The target is a bacterial SpoVG family protein.

Target sequence: MTVKVTPNDKNNPPGKLADAELHFADGPLEGLKLIGFGIWERRTGSGRNVTFPARQYSVNGERRSFALLRPIVDAQAQDRIRDLILEAYADYERQVEARP

Starting nanobody: QLQLVETGGGLVKPGGSLRLSCVVSGFTYDDYYMAWVRQAPGKELEWVSDISADGSYIYYADSVKGRFTISTDNAKNTLYLQMSSLKPEDTAVYYCARYVLSGYTADFYWGQGTQVTVSS

Folding the sequences together gives this model.
């Protein structure tokens, strides 16, 4: 599984650094990709945040988002995907920084 | 239910000014961003400006810096965009938007839009 990063050069929205996709190279998901991840600069505090592909739903007339990639048992499972995506973005940044 | 209603659009000559308003009703969140987003005919959405709930963070697109000012009046639950030195390329539908980044999701709420036309 690899991560494809597409930088948000249009500032749409401004706090979004990039879009990300998960590309699957083996197993039952081979040849497929999961789209719709976002990489965000935190506006308060430090570090970066990752958003997952999500479905919208309504609760008492209020719109909410529900991430489509969810833990079965391990509550930290999403954190592993976040960290994988953030490392791929860090690699992207190093490649851009190394360009003449 | 959260609702956003834009007003203040219209026809104005180049060099003119307009003030857009967005009245917000429904849920009140403590940690959110408000934004103005525009779409010119045949173009993609462009984030013009956004502002954090407490006003501590403000963004402007390069295309509007020095000409547009975003502000809020929390007593009236209203977001403003003061536009000055308007150019024909500012012609677009202007949307008020609100967004919240929470956990692993982003929630976006949109108004219906108001038309701004800059023409001689």
């Amino acid at each position: 599984m690899t991560v494809k990063v597409t930088p948000n050069d249009k500032n749409n929205p401004p706090g979004k650094l990039a879009d990300a996709e998960l590309h699957f190279a083996d197993g039952p998901l081979e040849g497929l990709k999961l789209i719709g991840f976002g990489i965000w600069e935190r506006r308060t505090g430090s570090g970066r945040n990752v958003t997952f592909p999500a479905r919208q739903y309504s609760v008492n007339g209020e719109r909410r988002s529900f991430a489509l990639l969810r833990p079965i048992v391990d509550a930290q499972a999403q954190d592993r995907i976040r960290d994988l995506i953030l490392e791929a973005y860090a690699d992207y940044e190093r490649q851009v920084e190394a360009r003449p | 239910q959260l609702q956003l209603v834009e007003t203040g659009g219209g026809l104005v000559k180049p060099g003119g000014s307009l003030r857009l308003s967005c009245v917000v009703s429904g849920f009140t969140y403590d940690d959110y961003y408000m934004a103005w987003v525009r779409q010119a005919p045949g173009k993609e959405l462009e984030w013009v400006s956004d502002i954090s709930a407490d006003g501590s963070y403000i963004y402007y697109a390069d295309s509007v810096k020095g000409r547009f000012t975003i502000s809020t009046d929390n007593a009236k639950n209203t977001l403003y965009l003061q536009m000055s030195s308007l150019k024909p390329e500012d012609t677009a539908v202007y949307y008020c938007a609100r967004y919240v980044l929470s956990g692993y999701t982003a929630d976006f709420y949109w108004g219906q839009g108001t038309q701004v036309t800059v023409s001689s």

No experiment stands behind the structures or binding outcomes here; all are computed predictions.

## Trial 1: position 101

We begin in the binder's CDR3 loop, where isoleucine in place of Leu101 appears to improve predicted binding. Leucine rests against the target's Trp40; isoleucine keeps that contact and also reaches Asn49. Both are hydrophobic and equal in size, so branching nearer the backbone probably fits this surface better. This variant becomes the parent, the best design so far, on which the next trial builds.

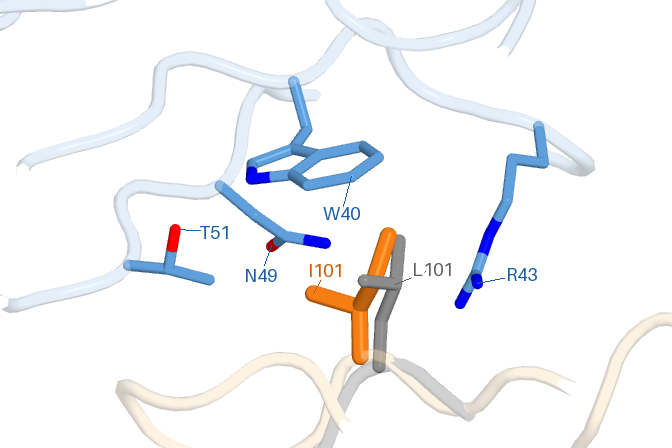
Isoleucine (orange) in place of Leu101 (gray), with target residues Trp40, Arg43, Asn49 and Thr51 in blue. These views use one predicted model apiece and draw its polar contacts as dashes; the discussion ignores those that don't recur across predictions.

## Trial 2: positions 50 and 53

For leucine in place of Asp50 and phenylalanine in place of Ala53, both in CDR2, predicted affinity shows no real departure from the parent. Leucine lies against the target's Pro14, as aspartate does. Phenylalanine reaches the target's Arg43 and Thr44, where alanine has no lasting contact. Added contacts need not add up to a better design, and we keep neither mutation.

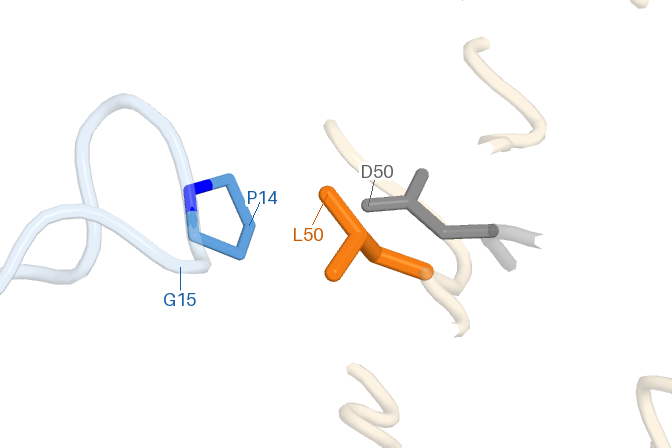
Leucine in place of Asp50, beside the target's Pro14 and Gly15.

## Trial 3: position 107

If we put serine in place of Asp107 in CDR3, binding is expected to be comparable. Aspartate touches the target's Arg64 and hydrogen-bonds to both the side chain and backbone of Ser65. Serine retains only the side-chain bond, which suggests the negative charge is dispensable here. The parent stays.

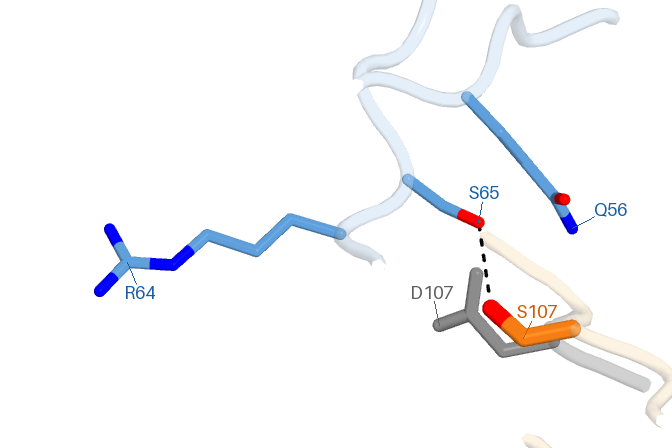
Serine in place of Asp107, near the target's Gln56, Arg64 and Ser65.

## Trial 4: positions 27 and 104

Serine in place of Phe27 in CDR1, with lysine in place of Tyr104 in CDR3, makes the modelled binder less sticky. Phe27 has only a glancing contact with the target's Glu62 to lose. Tyr104, though, nestles against the target's Phe52, Gln78 and Arg82 and hydrogen-bonds to Asp79 and Arg82. Lysine preserves just the Gln78 contact and a backbone bond to Phe52. Losing the tyrosine is the likelier cause, although the mutations come together. Both are dropped.

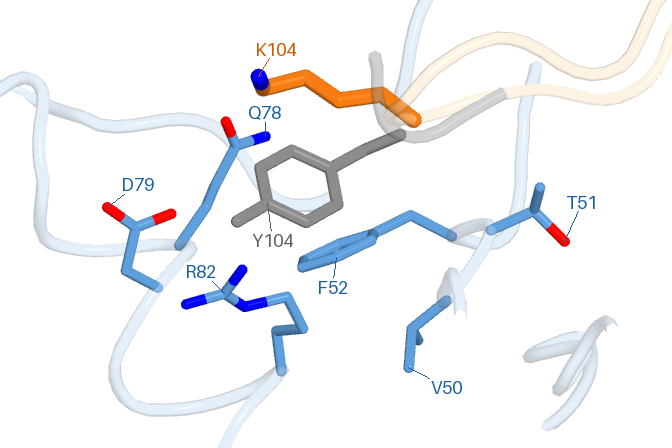
Lysine in place of Tyr104, with the target's Phe52, Gln78, Asp79 and Arg82.

## Trial 5: positions 99 and 101

Next to the parent, a CDR3 variant with glycine in place of Tyr99 and glutamate in place of Ile101 is predicted to bind far worse. Glycine gives up a light touch on the target's Pro13. Glutamate leaves the target's Trp40 and Asn49 for a salt bridge with Arg42 and hydrogen bonds to Arg43 and Thr44. These polar links may not repay the lost packing, and glycine may loosen the loop. We keep the parent.

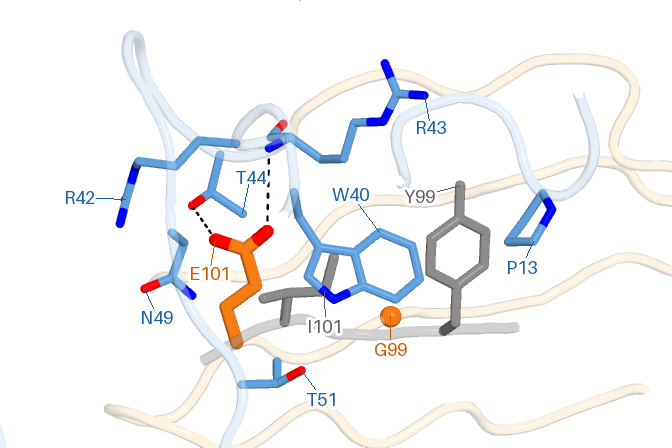
Glutamate in place of Ile101 and glycine in place of Tyr99, with the target's Pro13, Trp40, Arg42 and Thr44.

## Trial 6: position 59

Lysine in place of Tyr59 in CDR2 appears to impair predicted binding. The tyrosine lies on the target's Pro14, whereas lysine meets Asn11 instead, and the binder's Phe108 also loses the target's Pro13. Aromatic rings pair well with proline, and a flexible, charged chain is probably a poor substitute. Tyrosine stays.

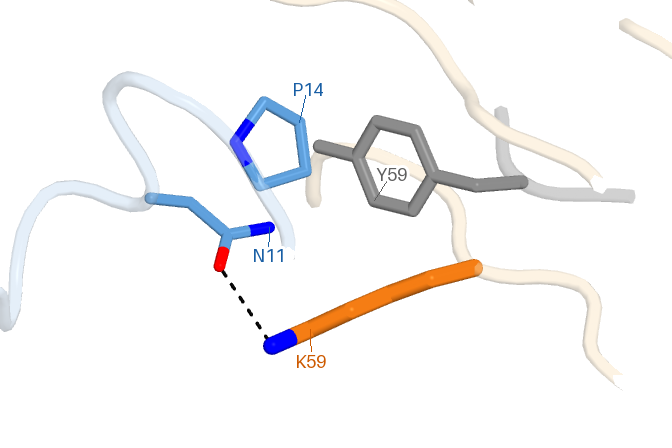
Lysine in place of Tyr59, beside the target's Asn11 and Pro14.

## Trial 7: positions 50 and 105

For leucine in place of Asp50 with isoleucine in place of Thr105, the affinity prediction is an improvement over the parent. Position 50 still meets the target's Pro14. In CDR3, position 105 keeps the target's Ala67 and trades Ser65 for Phe66, a natural partner for a hydrophobic side chain. Hydrogen bonds shift too: those to the target's Ser65 are partly lost, while the binder's Tyr99 gains one to the Pro14 backbone. We cannot divide the credit, and both mutations enter the parent.

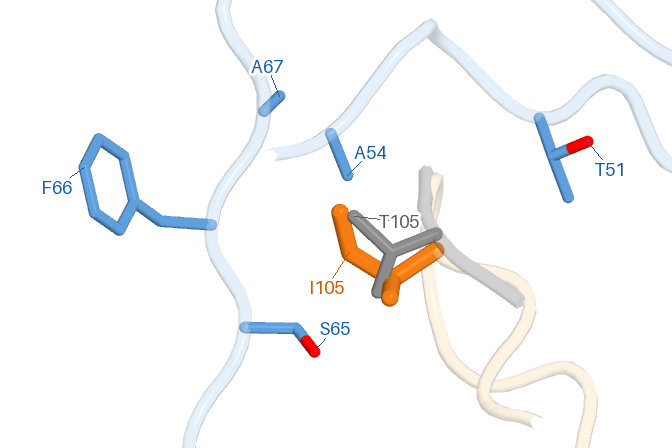
Isoleucine in place of Thr105, with the target's Ser65, Phe66 and Ala67.

## Trial 8: positions 101 and 105

If we put leucine in place of Ile101 and threonine in place of Ile105, binding is expected to be much poorer. These are the starting residues: position 101 loses the target's Asn49, and position 105 slips from Phe66 back to Ser65. Since the binder's Leu50 remains, it evidently cannot sustain the gains alone. We retain both isoleucines.

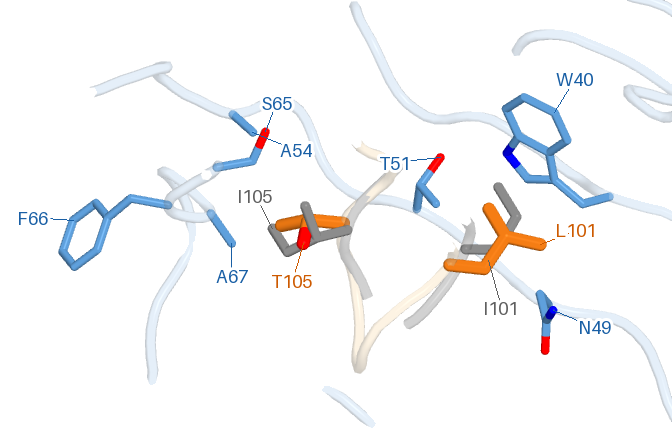
Threonine in place of Ile105 and leucine in place of Ile101, with the target's Trp40, Asn49, Ser65 and Phe66.

## Trial 9: positions 59 and 99

Alanine in place of Tyr59, with tryptophan in place of Tyr99, leaves the modelled binder far less sticky. Alanine falls short of the target's Asn11 and Pro14. Tryptophan still covers the target's Pro13 and Trp40, but lacks tyrosine's hydrogen bond to the Pro14 backbone. Either loss at this proline loop could be responsible, and neither mutation is kept.

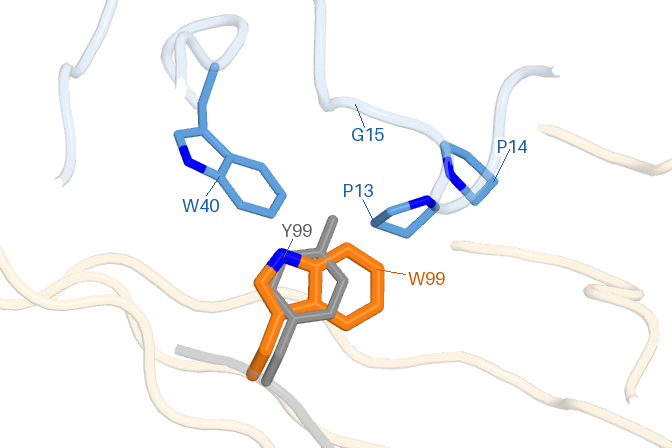
Tryptophan in place of Tyr99, near the target's Pro13, Pro14 and Trp40.

## Trial 10: positions 50 and 57

Compared with the parent, a CDR2 variant with tyrosine in place of Leu50 and tryptophan in place of Tyr57 is predicted to bind worse. Position 50 still touches the target's Pro14, and position 57 keeps the target's Arg43 while adding Glu41. The contacts do not explain the decline. The parent is unchanged.

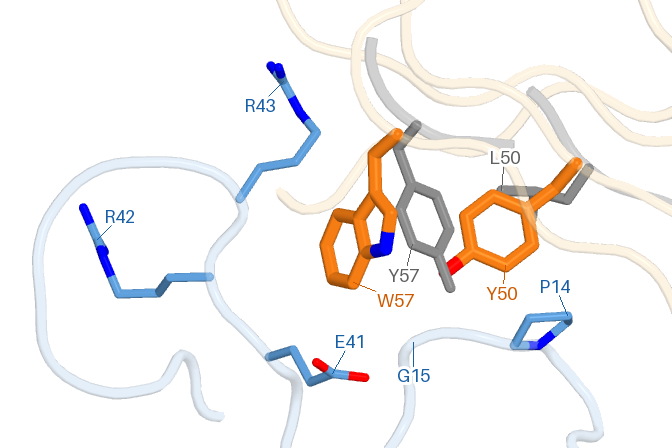
Tyrosine in place of Leu50 and tryptophan in place of Tyr57, with the target's Pro14, Glu41 and Arg43.

## Trial 11: position 106

Serine in place of Ala106 in CDR3 appears to weaken computed binding. Alanine's methyl group sits against the target's Trp40 and Thr51, while serine holds only Thr51. A hydroxyl may be unwelcome in this snug, largely nonpolar spot, so alanine stays.

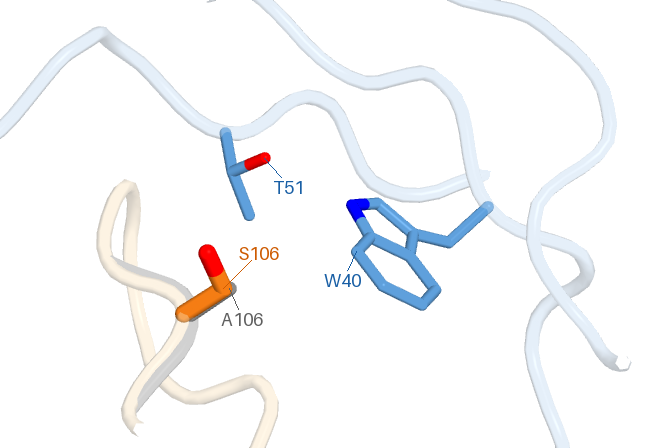
Serine in place of Ala106, beside the target's Trp40 and Thr51.

## Trial 12: position 99

For asparagine in place of Tyr99, predicted affinity declines from the parent's. Asparagine still touches the target's Trp40 but loses Pro13 and the bond to the Pro14 backbone. Despite new contacts elsewhere, the shorter side chain seems unable to replace a ring that spans both patches. We keep tyrosine.

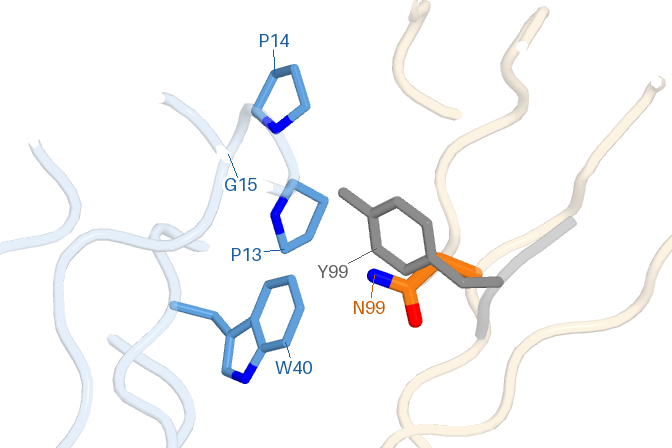
Asparagine in place of Tyr99, with the target's Pro13, Pro14 and Trp40.

## Trial 13: positions 57 and 59

If we put leucine in place of Tyr57 and valine in place of Tyr59, binding is expected to be far poorer. Leucine only grazes the target's Arg43, while valine brushes Asn11 and loses Pro14. The binder's Tyr99 also loses its bond to that proline. These smaller side chains probably lack the reach of the rings, though we cannot separate their effects. Both are discarded.

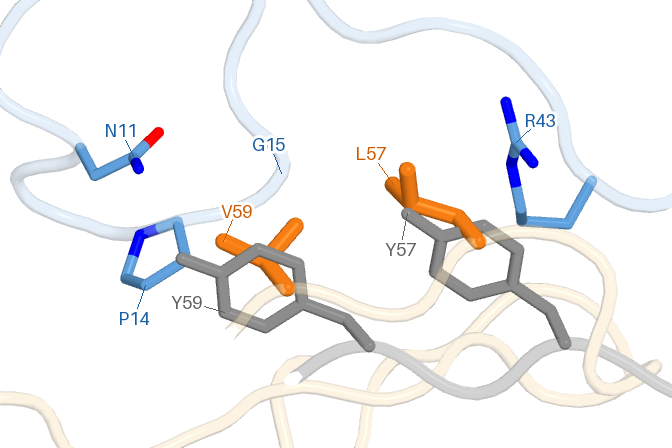
Valine in place of Tyr59 and leucine in place of Tyr57, with the target's Asn11, Pro14 and Arg43.

## Trial 14: position 106

Glycine in place of Ala106 leaves the modelled binder about as sticky as before. Glycine loses the target's Trp40 and only skims Thr51, but the binder's Asp31 gains hydrogen bonds and its Tyr33 meets Trp40, perhaps compensating. Taken with serine, this suggests the position tolerates shrinking better than an added hydroxyl. The parent keeps alanine.

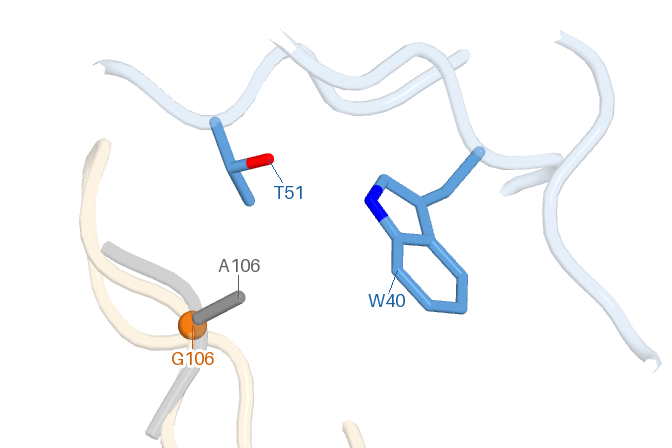
Glycine in place of Ala106, beside the target's Trp40 and Thr51.

## Trial 15: positions 59 and 107

Next to the parent, the variant with arginine in place of Tyr59 and serine in place of Asp107 is predicted to bind much worse. Arginine lets go of the target's Asn11 and Pro14. Serine makes only faint contact with the target's Gln56 and Ser65, without aspartate's hydrogen bond. Because serine alone is tolerated in an earlier parent, suspicion falls mainly on position 59. We take neither forward.

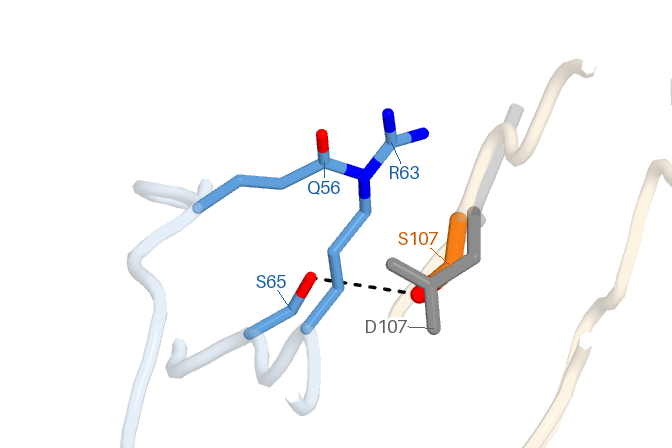
Serine in place of Asp107, near the target's Gln56, Arg63 and Ser65.

## Trial 16: positions 59 and 106

Leucine in place of Tyr59, with serine in place of Ala106, appears to impair predicted binding severely. Leucine retains the target's Pro14 but loses Asn11, while serine this time keeps both Trp40 and Thr51. Serine is already unfavorable alone, and the larger drop suggests that hydrophobicity is not enough at position 59. The parent stands.

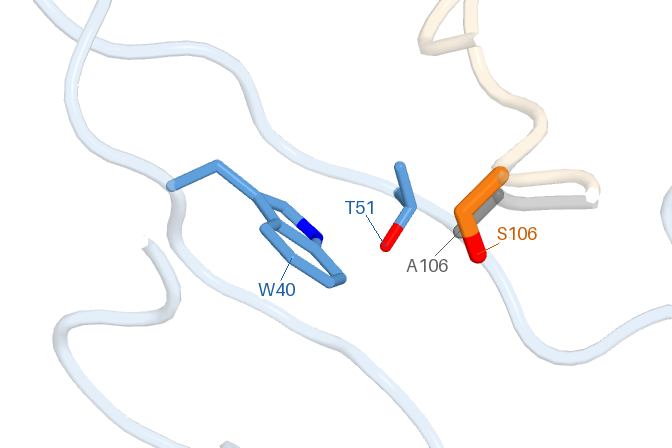
Serine in place of Ala106, with the target's Trp40 and Thr51.

## Trial 17: positions 104 and 105

For proline in place of Tyr104 and leucine in place of Ile105, the affinity prediction is a decline. Proline stays with the target's Phe52 but loses the helical residues Gln78, Asp79 and Arg82. Leucine keeps the target's Phe66 and Ala67 and adds Ser65. As in trial 4, lost helix contacts are the plausible cause, again without an isolated test. Neither mutation stays.

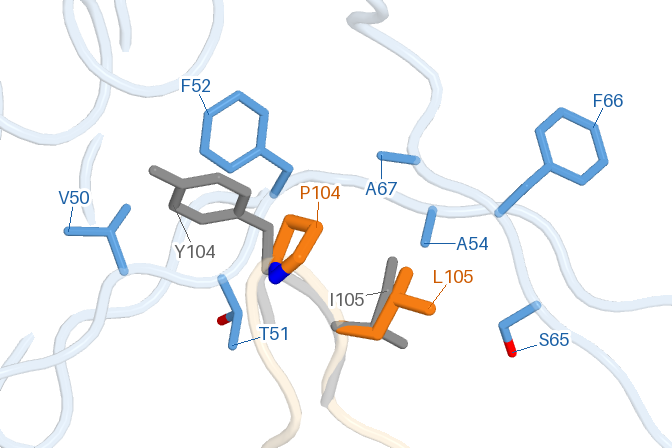
Proline in place of Tyr104 and leucine in place of Ile105, with the target's Phe52, Ser65, Phe66 and Ala67.

## Trial 18: positions 53 and 57

If we put phenylalanine in place of Ala53 and serine in place of Tyr57, binding is expected to be better. Phenylalanine settles against the target's Arg43, which alanine does not hold, while serine largely withdraws from it. In effect, the ring facing this arginine moves along CDR2. Phe53 brings no gain in trial 2, with Tyr57 present, so the rings may be redundant or compete, although other positions differ too. Both mutations join the parent.

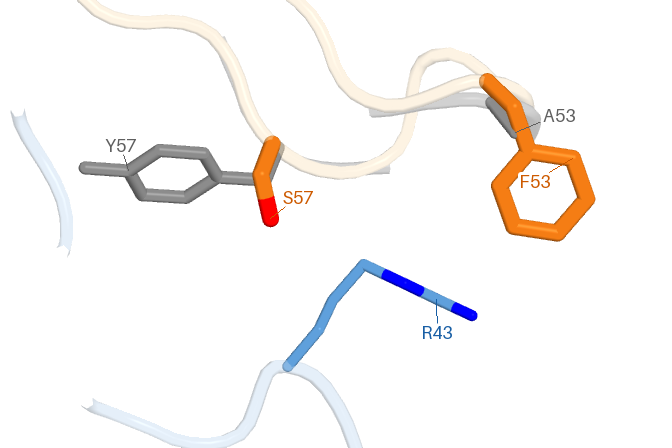
Serine in place of Tyr57 and phenylalanine in place of Ala53, around the target's Arg43.

## Trial 19: position 31

Alanine in place of Asp31 in CDR1 makes the modelled binder far less sticky. In this parent, aspartate forms a salt bridge with the target's Arg43, and alanine makes no lasting contact. With only one mutation, the lost charge pair is the likely explanation. Aspartate stays.

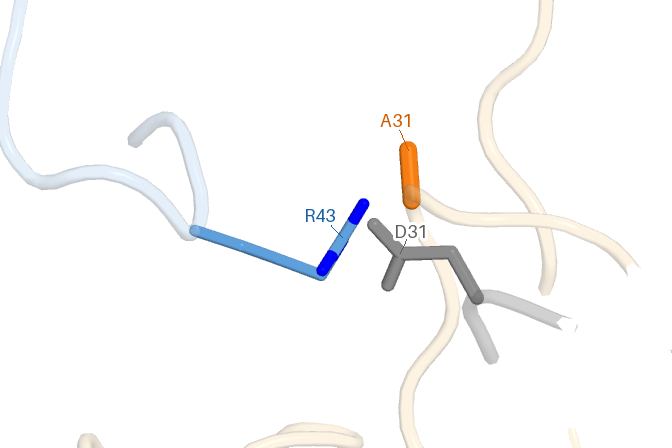
Alanine in place of Asp31, beside the target's Arg43.

## What the target wants

The best design overall comes from trial 18 and carries Leu50, Phe53, Ser57, Ile101 and Ile105. It is predicted to bind far better than the starting nanobody, with a confidently modelled interface.

Final sequence: QLQLVETGGGLVKPGGSLRLSCVVSGFTYDDYYMAWVRQAPGKELEWVSLISFDGSSIYYADSVKGRFTISTDNAKNTLYLQMSSLKPEDTAVYYCARYVISGYIADFYWGQGTQVTVSS

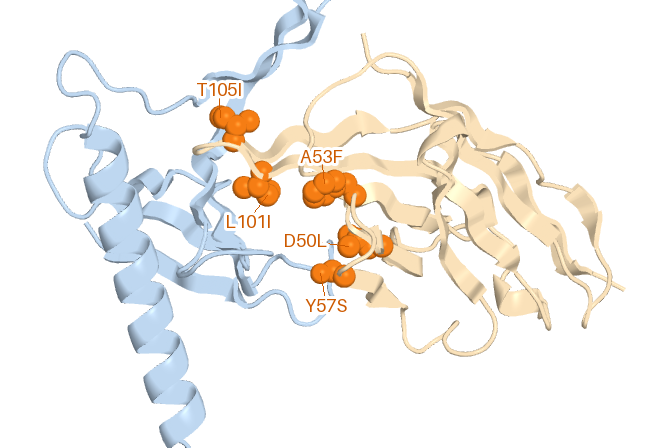
The final complex, with the target pale blue, the binder pale orange and side chains that differ from the start as orange spheres.

In CDR3, the predictions favor branched hydrophobic side chains: Ile101 against the target's Trp40, Asn49 and Thr51, and Ile105 against its Phe66 and Ala67. They also favor Tyr104, which links the target's Phe52 to the helix, and alanine or glycine at position 106.

At the target's Pro13 and Pro14, they favor the binder's Tyr59 and Tyr99, accompanied by Leu50 and the untested Trp47 and Phe108. Around the target's Arg43, they favor an aromatic ring and negative charge, supplied by the binder's Phe53 and Asp31, with its Asp54 also forming a salt bridge.

They argue against replacing the tyrosines at 59, 99 or 104, putting serine at 106, or removing the acid at 31, and probably against trading the packing at 101 for a charge.